# Side-chain replacements in a minibinder against a MazG-like protein

The target was the MazG-like nucleotide pyrophosphohydrolase family protein from Ruminococcus flavefaciens.

Target sequence: MDDRIKIIADHYGFTSQANMLTEEAAEFTVAVNKLRRGHADAYEHIKEEVADVIVVAKQLRYLLGADEIDRIIDGKLERQIERIKGEDDNVKEET

Starting binder sequence: DSIEDLIEAMEDFLDDLFDFLADVERNGGFDDDTEDIVAALLRSLDRFVRATQRLLREIEEEQQ

Computed backbone of the complex, before any changes:
């Protein structure tokens, strides 16, 4: 699934998927309102709209570089862990 | 920062969405019309859409 998100997002680009989010948000809002009114098949319809919104949201997250940001954070944490290991070999610092 | 704001809005919306879905699945549907849950979800969705459109405008201005 992760690689499919990347392939599709790279194909369409941020402008297209930002506008797609606006369209899917409107459709999701309609589905929620139908569910509030007790429409007979609203429950099954809202599941489809939820999936559509999640797929677009994941594509936008990828296009914004959120996965790359997470990797940068992990690298920073790893460097702090290595620094702590070096301090454990000597004496731990007090806060 | 427009990108960080959008990422946070996206994460907030997805959290609200999954909380809503968990409630719906637990109760076998849209149960007792919890207006606060739906209102929070629709507010975070609105913020997500607005943050996305704000960043799109900034990108379009840079391309001009």
């Amino acid at each position: 699934m992760d690689d499919r998100i990347k392939i599709i997002a790279d194909h369409y680009g941020f402008t297209s998927q930002a506008n797609m989010l606006t369209e899917e948000a409107a459709e999701f809002t309609v589905a929620v309102n139908k569910l509030r009114r007790g429409h007979a098949d609203a429950y099954e319809h809202i599941k489809e709209e939820v999936a559509d919104v999640i797929v677009v949201a994941k594509q936008l997250r990828y296009l914004l570089g959120a996965d790359e940001i997470d990797r940068i954070i992990d690298g920073k944490l790893e460097r702090q862990i290595e620094r702590i290991k070096g301090e454990d070999d000597n004496v731990k610092e007090e806060t | 920062d427009s990108i960080e704001d959008l990422i946070e809005a996206m994460e907030d919306f997805l959290d609200d969405l999954f909380d809503f879905l968990a409630d719906v699945e637990r109760n076998g549907g849209f149960d007792d019309d919890t207006e606060d849950i739906v209102a929070a979800l629709l507010r975070s969705l609105d913020r997500f859409v607005r943050a996305t459109q704000r960043l799109l405008r900034e990108i379009e201005e840079e391309q001009q």

Every structure and outcome described here came from computation, and none from measurement.

## Helix 2 against the target's helical surface

The first design made the replacement Val49Ile in binder helix 2, where valine rested against target Leu21 and Thr22. Relative to the starting binder, which served as the baseline, it was predicted to be damaging. The complex could no longer be modelled with confidence, so there were no new contacts to read. The site may have lacked room for an extra carbon.

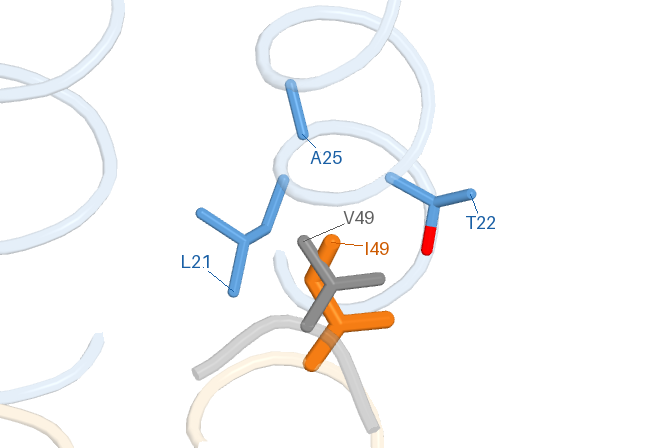
Val49Ile is shown with the old side chain in gray, the new one in orange, and target Leu21, Thr22 and Ala25 in blue. Only one of the repeated predictions is pictured each time, with dashes for its possible hydrogen bonds; a bond that most other predictions lack is treated as absent in the text.

Leu56Met changed a residue farther along helix 2 that lay against target Phe14 and Thr15. Predicted binding stayed about level, and the baseline was kept. Methionine held both partners and reached target Ala18, while shifts elsewhere included the loss of the hydrogen bond from binder Gln53 to target Asn19. Small gains and losses may have cancelled.

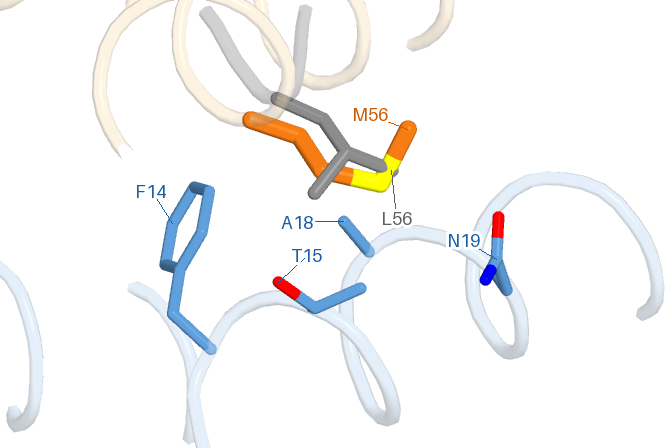
Leu56Met is shown with target Phe14, Thr15, Ala18 and Asn19.

The next design carried Leu42Met, at a helix 2 leucine that only grazed target Phe28, Thr29 and Arg36. It was predicted to be tolerated but brought no advantage, so leucine stayed. Methionine settled more fully against Phe28 and Thr29, and binder Phe20 also met target Phe28. One long, nonpolar side chain apparently served as well as the other.

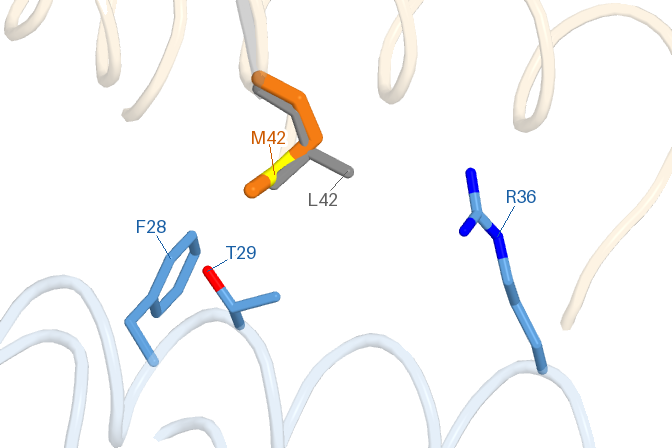
Leu42Met appears beside target Phe28, Thr29 and Arg36.

Val49Thr returned to the valine that touched target Leu21 and Thr22. The prediction was essentially unchanged, and the replacement was not adopted. Threonine kept only Thr22, while binder Leu42 picked up target Thr29. Since threonine is close to valine in size and isoleucine is larger, bulk seemed to matter more here than polarity.

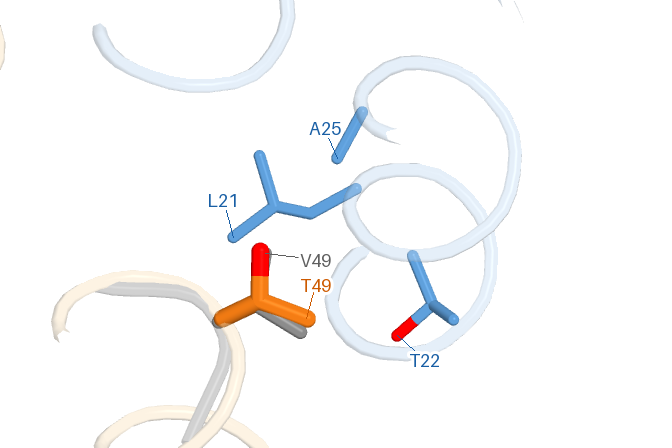
Val49Thr is drawn with target Leu21, Thr22 and Ala25.

Near the start of helix 2, Glu35Phe replaced a glutamate that formed a salt bridge with target Arg36. The result was a predicted loss. No reliable binding arrangement emerged, but a plausible cause was that a neutral aromatic ring could not supply the negative charge that had paired with the arginine.

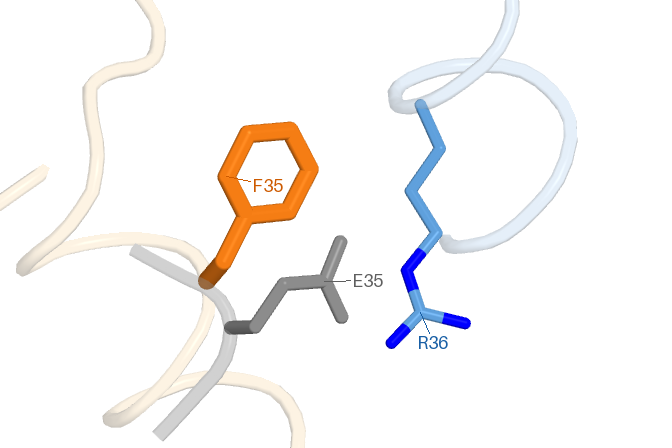
Glu35Phe, laid onto the earlier design's pose, is shown with target Arg36.

## The loop and its surroundings

Val24Leu altered a residue late in helix 1 that contacted target Tyr43. It was predicted to boost binding and became part of the baseline. Leucine retained Tyr43 and also reached target Leu35. Its extra length probably let it span the two residues and cover more nonpolar surface.

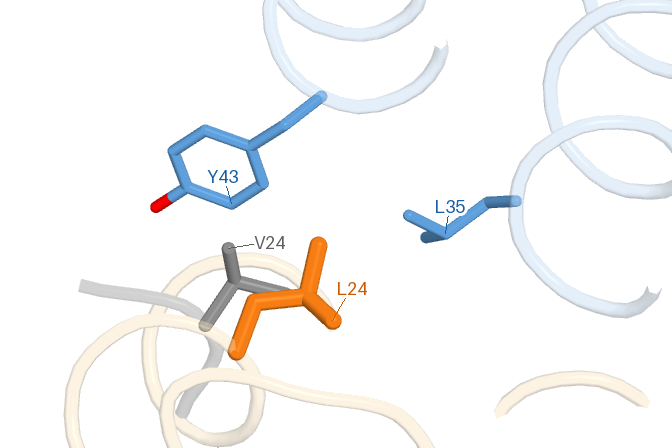
Val24Leu is shown with target Leu35 and Tyr43.

In the loop between the binder's helices, Phe30Trp exchanged a ring that lay against target Leu35 and Arg36. This gave a large predicted gain, and Trp30 joined Leu24 in the baseline. Tryptophan had the same partners as phenylalanine, while the distant binder Ile7 moved from target Ala66 to Ile69. The contacts alone did not explain so large an effect, though the broader indole ring may have covered the leucine and the arginine's long side chain more completely.

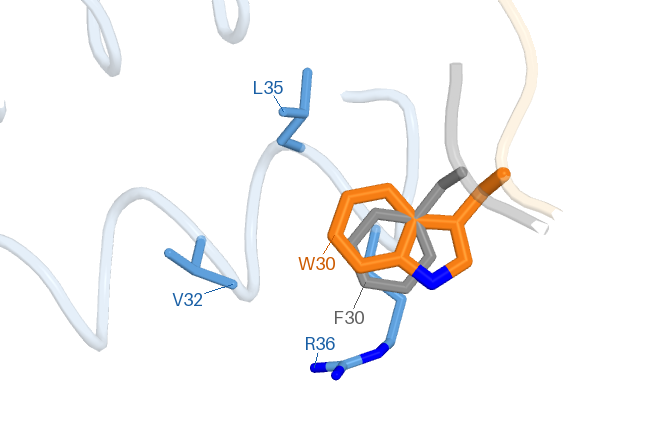
Phe30Trp appears with target Val32, Leu35 and Arg36.

## The contact faces of the two helices

Early in helix 1, Leu6Phe replaced a leucine that leaned on target Leu64. The design was predicted to be tolerated, without displacing the baseline. Phenylalanine touched both Leu60 and Leu64 of the target, and binder Leu55 also reached Leu64. This nonpolar patch seemed to have room for a ring but no particular need of one.

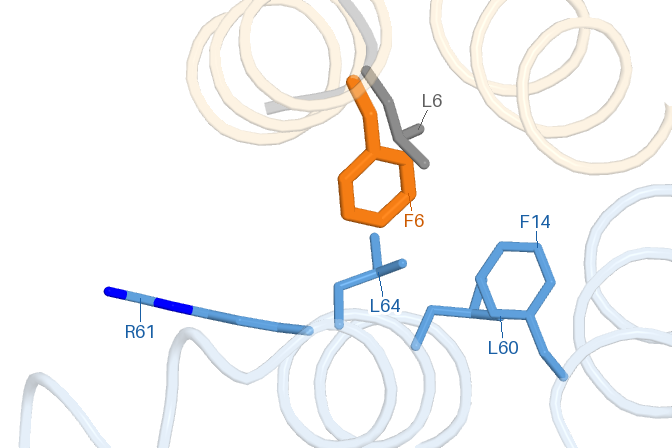
Leu6Phe is drawn with target Phe14, Leu60, Arg61 and Leu64.

Val38Ala shortened a helix 2 side chain that sat against target Val32. Predicted binding hardly moved, and valine was retained. Alanine merely brushed target Val32 and Arg36, but binder Leu42 came into contact with Val32. That neighbour, together with alanine's preference for helices, may have made up for the lost packing.

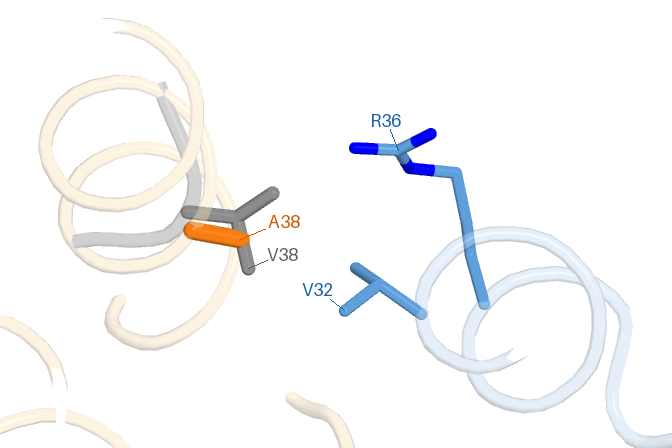
Val38Ala is shown beside target Val32 and Arg36.

In the middle of helix 1, Phe13Ser changed the residue that covered target Val53. It was predicted to be severely damaging. The binder had no dependable placement on the target. A small, polar serine probably left a gap where the ring had shielded a hydrophobic surface.

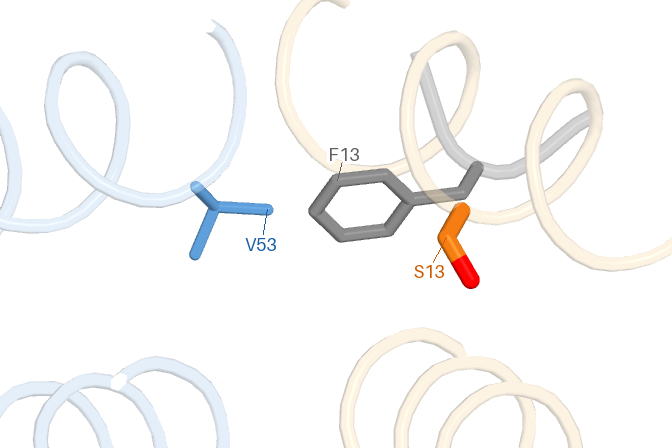
Phe13Ser appears with target Val53.

Thr52Leu was made in helix 2, where threonine nestled against target Ala18 and Leu21. A large predicted loss followed, and the modelled complex was too uncertain to yield contacts. Although leucine suited these nonpolar neighbours chemically, it was probably too bulky for a spot where the helices approached closely.

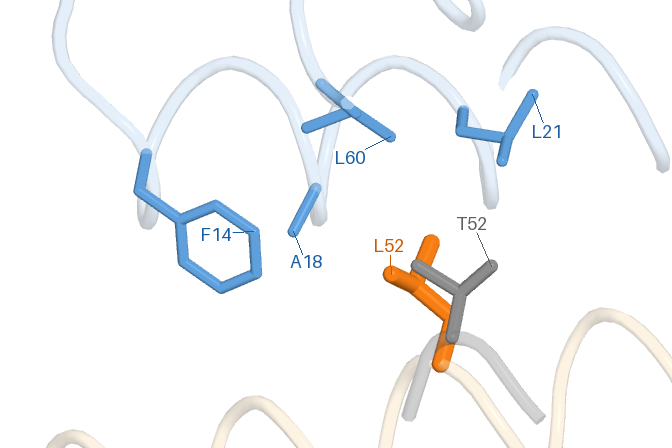
Thr52Leu is shown among target Phe14, Ala18, Leu21 and Leu60.

Leu42Val revisited the helix 2 leucine, which in this baseline rested on target Thr29. The replacement was predicted to diminish binding sharply. Valine made no lasting contact with the target, although binder Met10 gained one with target Ala57. Given that methionine had been tolerated, the position seemed to need reach. Valine's branching at the beta carbon may also have suited the helix less well.

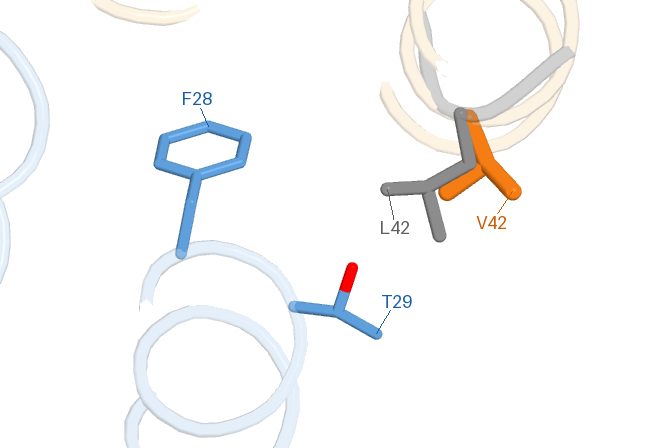
Leu42Val is drawn with target Phe28 and Thr29.

Gln53Lys replaced a helix 2 glutamine that hydrogen-bonded to target Asn19 and Thr22 and to the backbone of target Ala18. It was predicted to be damaging. Lysine lay against Thr22 without any of those bonds, and binder Val49 lost its own contact with Thr22. The likely reason was that glutamine's amide can both donate and accept hydrogen bonds, whereas lysine's longer side chain can only donate.

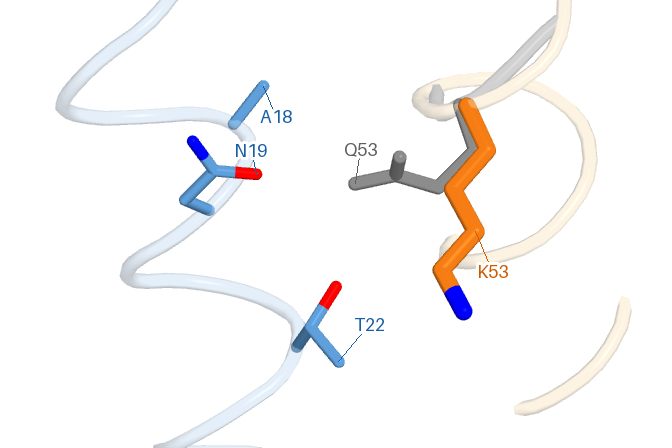
Gln53Lys is shown with target Ala18, Asn19 and Thr22.

On helix 1, Leu17Gln changed a leucine seated among target Phe28, Val50 and Ile54. The predicted loss was large. No trustworthy pose was found for this design. Burying a polar amide among these hydrophobic residues would presumably have cost its hydrogen bonds to water while offering none in return.

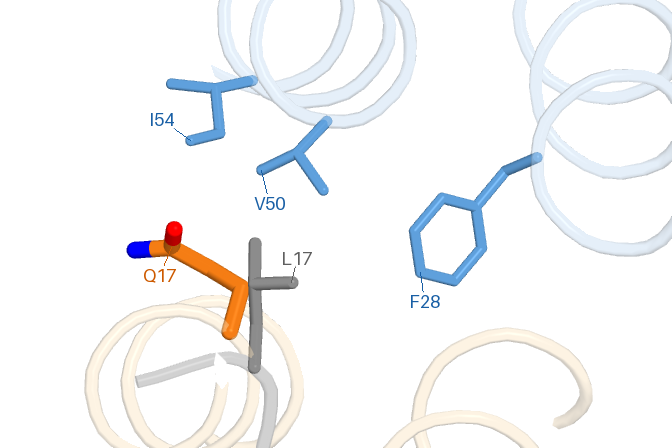
Leu17Gln appears among target Phe28, Val50 and Ile54.

Leu45Thr altered a helix 2 residue that contacted target Ala25 and Phe28. This design was predicted to diminish binding. Threonine still touched Ala25 but no longer reached Phe28, which suggested that a longer nonpolar side chain was needed to pack against that ring.

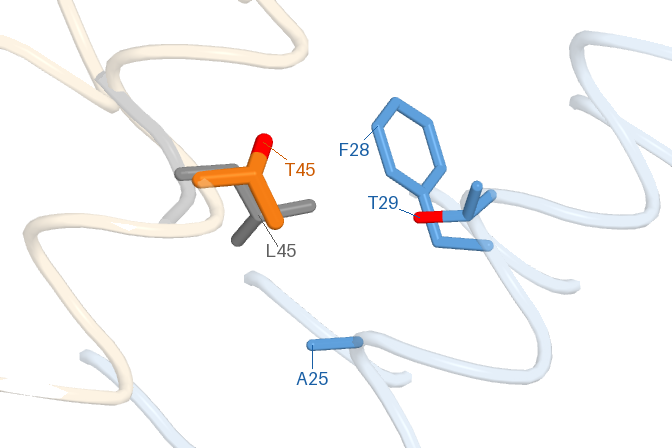
Leu45Thr is drawn with target Ala25, Phe28 and Thr29.

One helical turn earlier, Leu42Thr replaced the leucine lying on target Thr29. The outcome was a predicted loss. Threonine had no consistent target contact, while binder Phe20 picked up target Val32. As with valine, a short, beta-branched side chain seemed unable to do what leucine or methionine did. The contacts did not explain why the loss was milder than with valine.

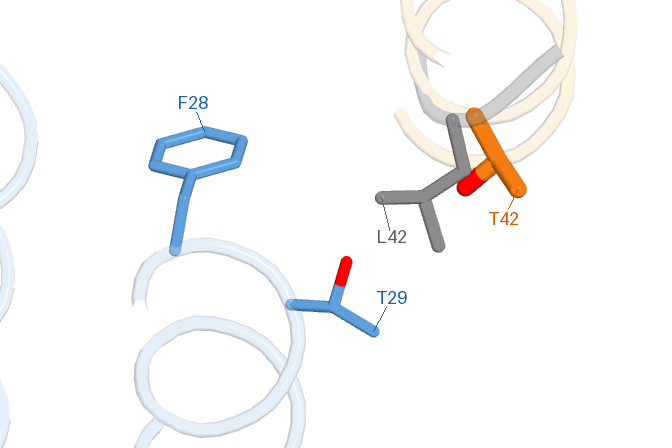
Leu42Thr is shown beside target Phe28 and Thr29.

## Charged positions near the starts of the helices

Glu35Gln put an amide in place of the helix 2 carboxylate that paired with target Arg36. It was predicted to be strongly damaging. Glutamine held no stable contact with the target. Elsewhere, binder Ile7 slipped from target Ile69 back to Ala66, and binder Phe20 met target Leu35. Because glutamine has nearly the shape of glutamate, the result pointed to the negative charge as the important feature.

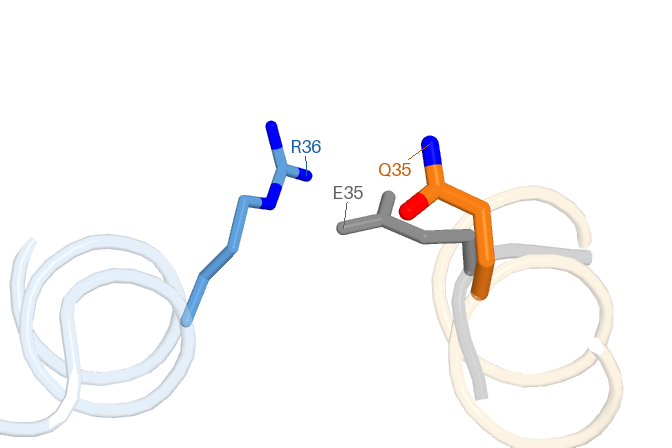
Glu35Gln appears with target Arg36.

Glu35Arg gave a positive charge to the same salt-bridge partner of target Arg36. Binding was predicted to diminish greatly. The new arginine found no steady partner on the target, and binder Val38 lost target Val32. A new salt bridge from binder Glu11 to target Arg61 and a contact from binder Phe20 to target Leu35 did not compensate. Repulsion may have contributed, but the missing negative charge was common to all three replacements of Glu35.

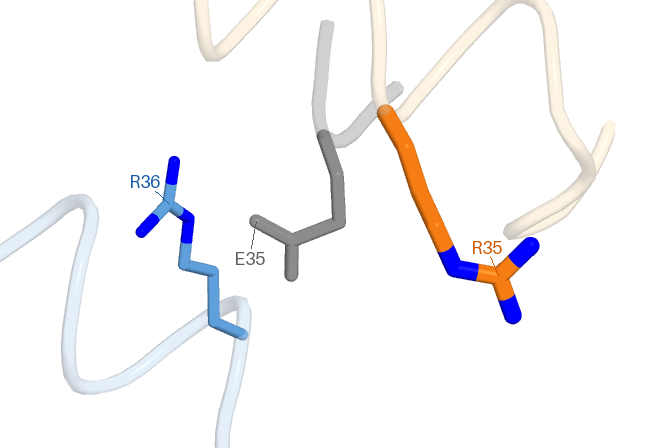
Glu35Arg is drawn with target Arg36.

At the start of helix 1, Glu4Ile replaced a glutamate that had no persistent contact with the target. It was predicted to be advantageous and was carried into the baseline. Isoleucine made no persistent contact either, so the contacts did not explain the gain. An indirect effect on the binder's helix or overall charge was possible, but remained a guess.

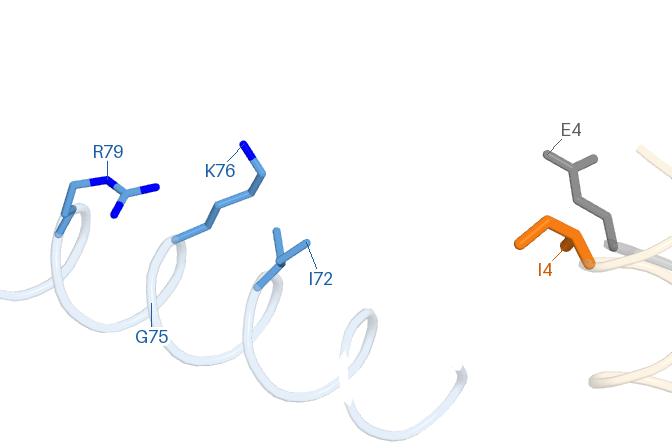
Glu4Ile is shown with target Ile72, Gly75, Lys76 and Arg79.

## The interface as a whole

The best design overall combined Glu4Ile, Val24Leu and Phe30Trp. It showed a large predicted gain over the starting binder, and its interface was modelled with confidence.

Final binder sequence: DSIIDLIEAMEDFLDDLFDFLADLERNGGWDDDTEDIVAALLRSLDRFVRATQRLLREIEEEQQ

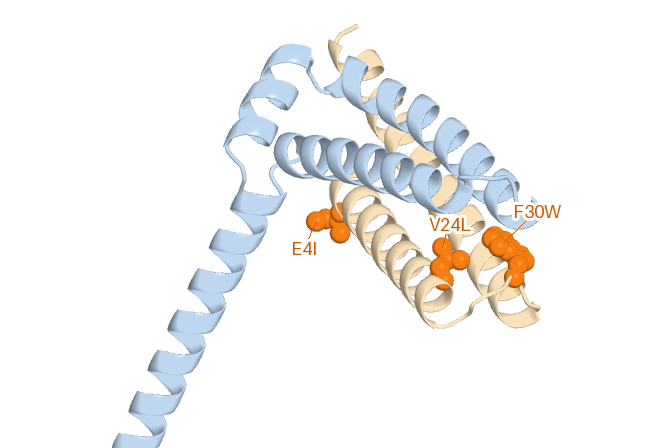
The whole final complex is shown with the target in pale blue, the binder in pale orange, and the side chains changed by Glu4Ile, Val24Leu and Phe30Trp as orange spheres.

The predictions favored a binder whose two helices laid a long hydrophobic face against the target. That face called for substantial nonpolar side chains at binder Phe13, over target Val53, at binder Leu17, among target Phe28, Val50 and Ile54, and at binder Leu45, against target Ala25 and Phe28. Binder position 42 was best served by the length of leucine or methionine. Extra bulk was favored around target Leu35, through leucine at binder position 24 and especially tryptophan at 30. Binder positions 6, 38 and 56 accepted the replacements tried without benefit, and isoleucine was preferred to glutamate at 4 for reasons that stayed unclear.

The predictions also favored two polar anchors: the negative charge of binder Glu35 opposite target Arg36, and the amide of binder Gln53 beside target Ala18, Asn19 and Thr22. Near target Leu21, they preferred compact side chains, with valine or threonine at binder position 49 and threonine at 52. They weighed against enlarging those two residues, giving up either polar anchor, placing short, beta-branched residues at binder positions 42 or 45, and making positions 13 or 17 polar.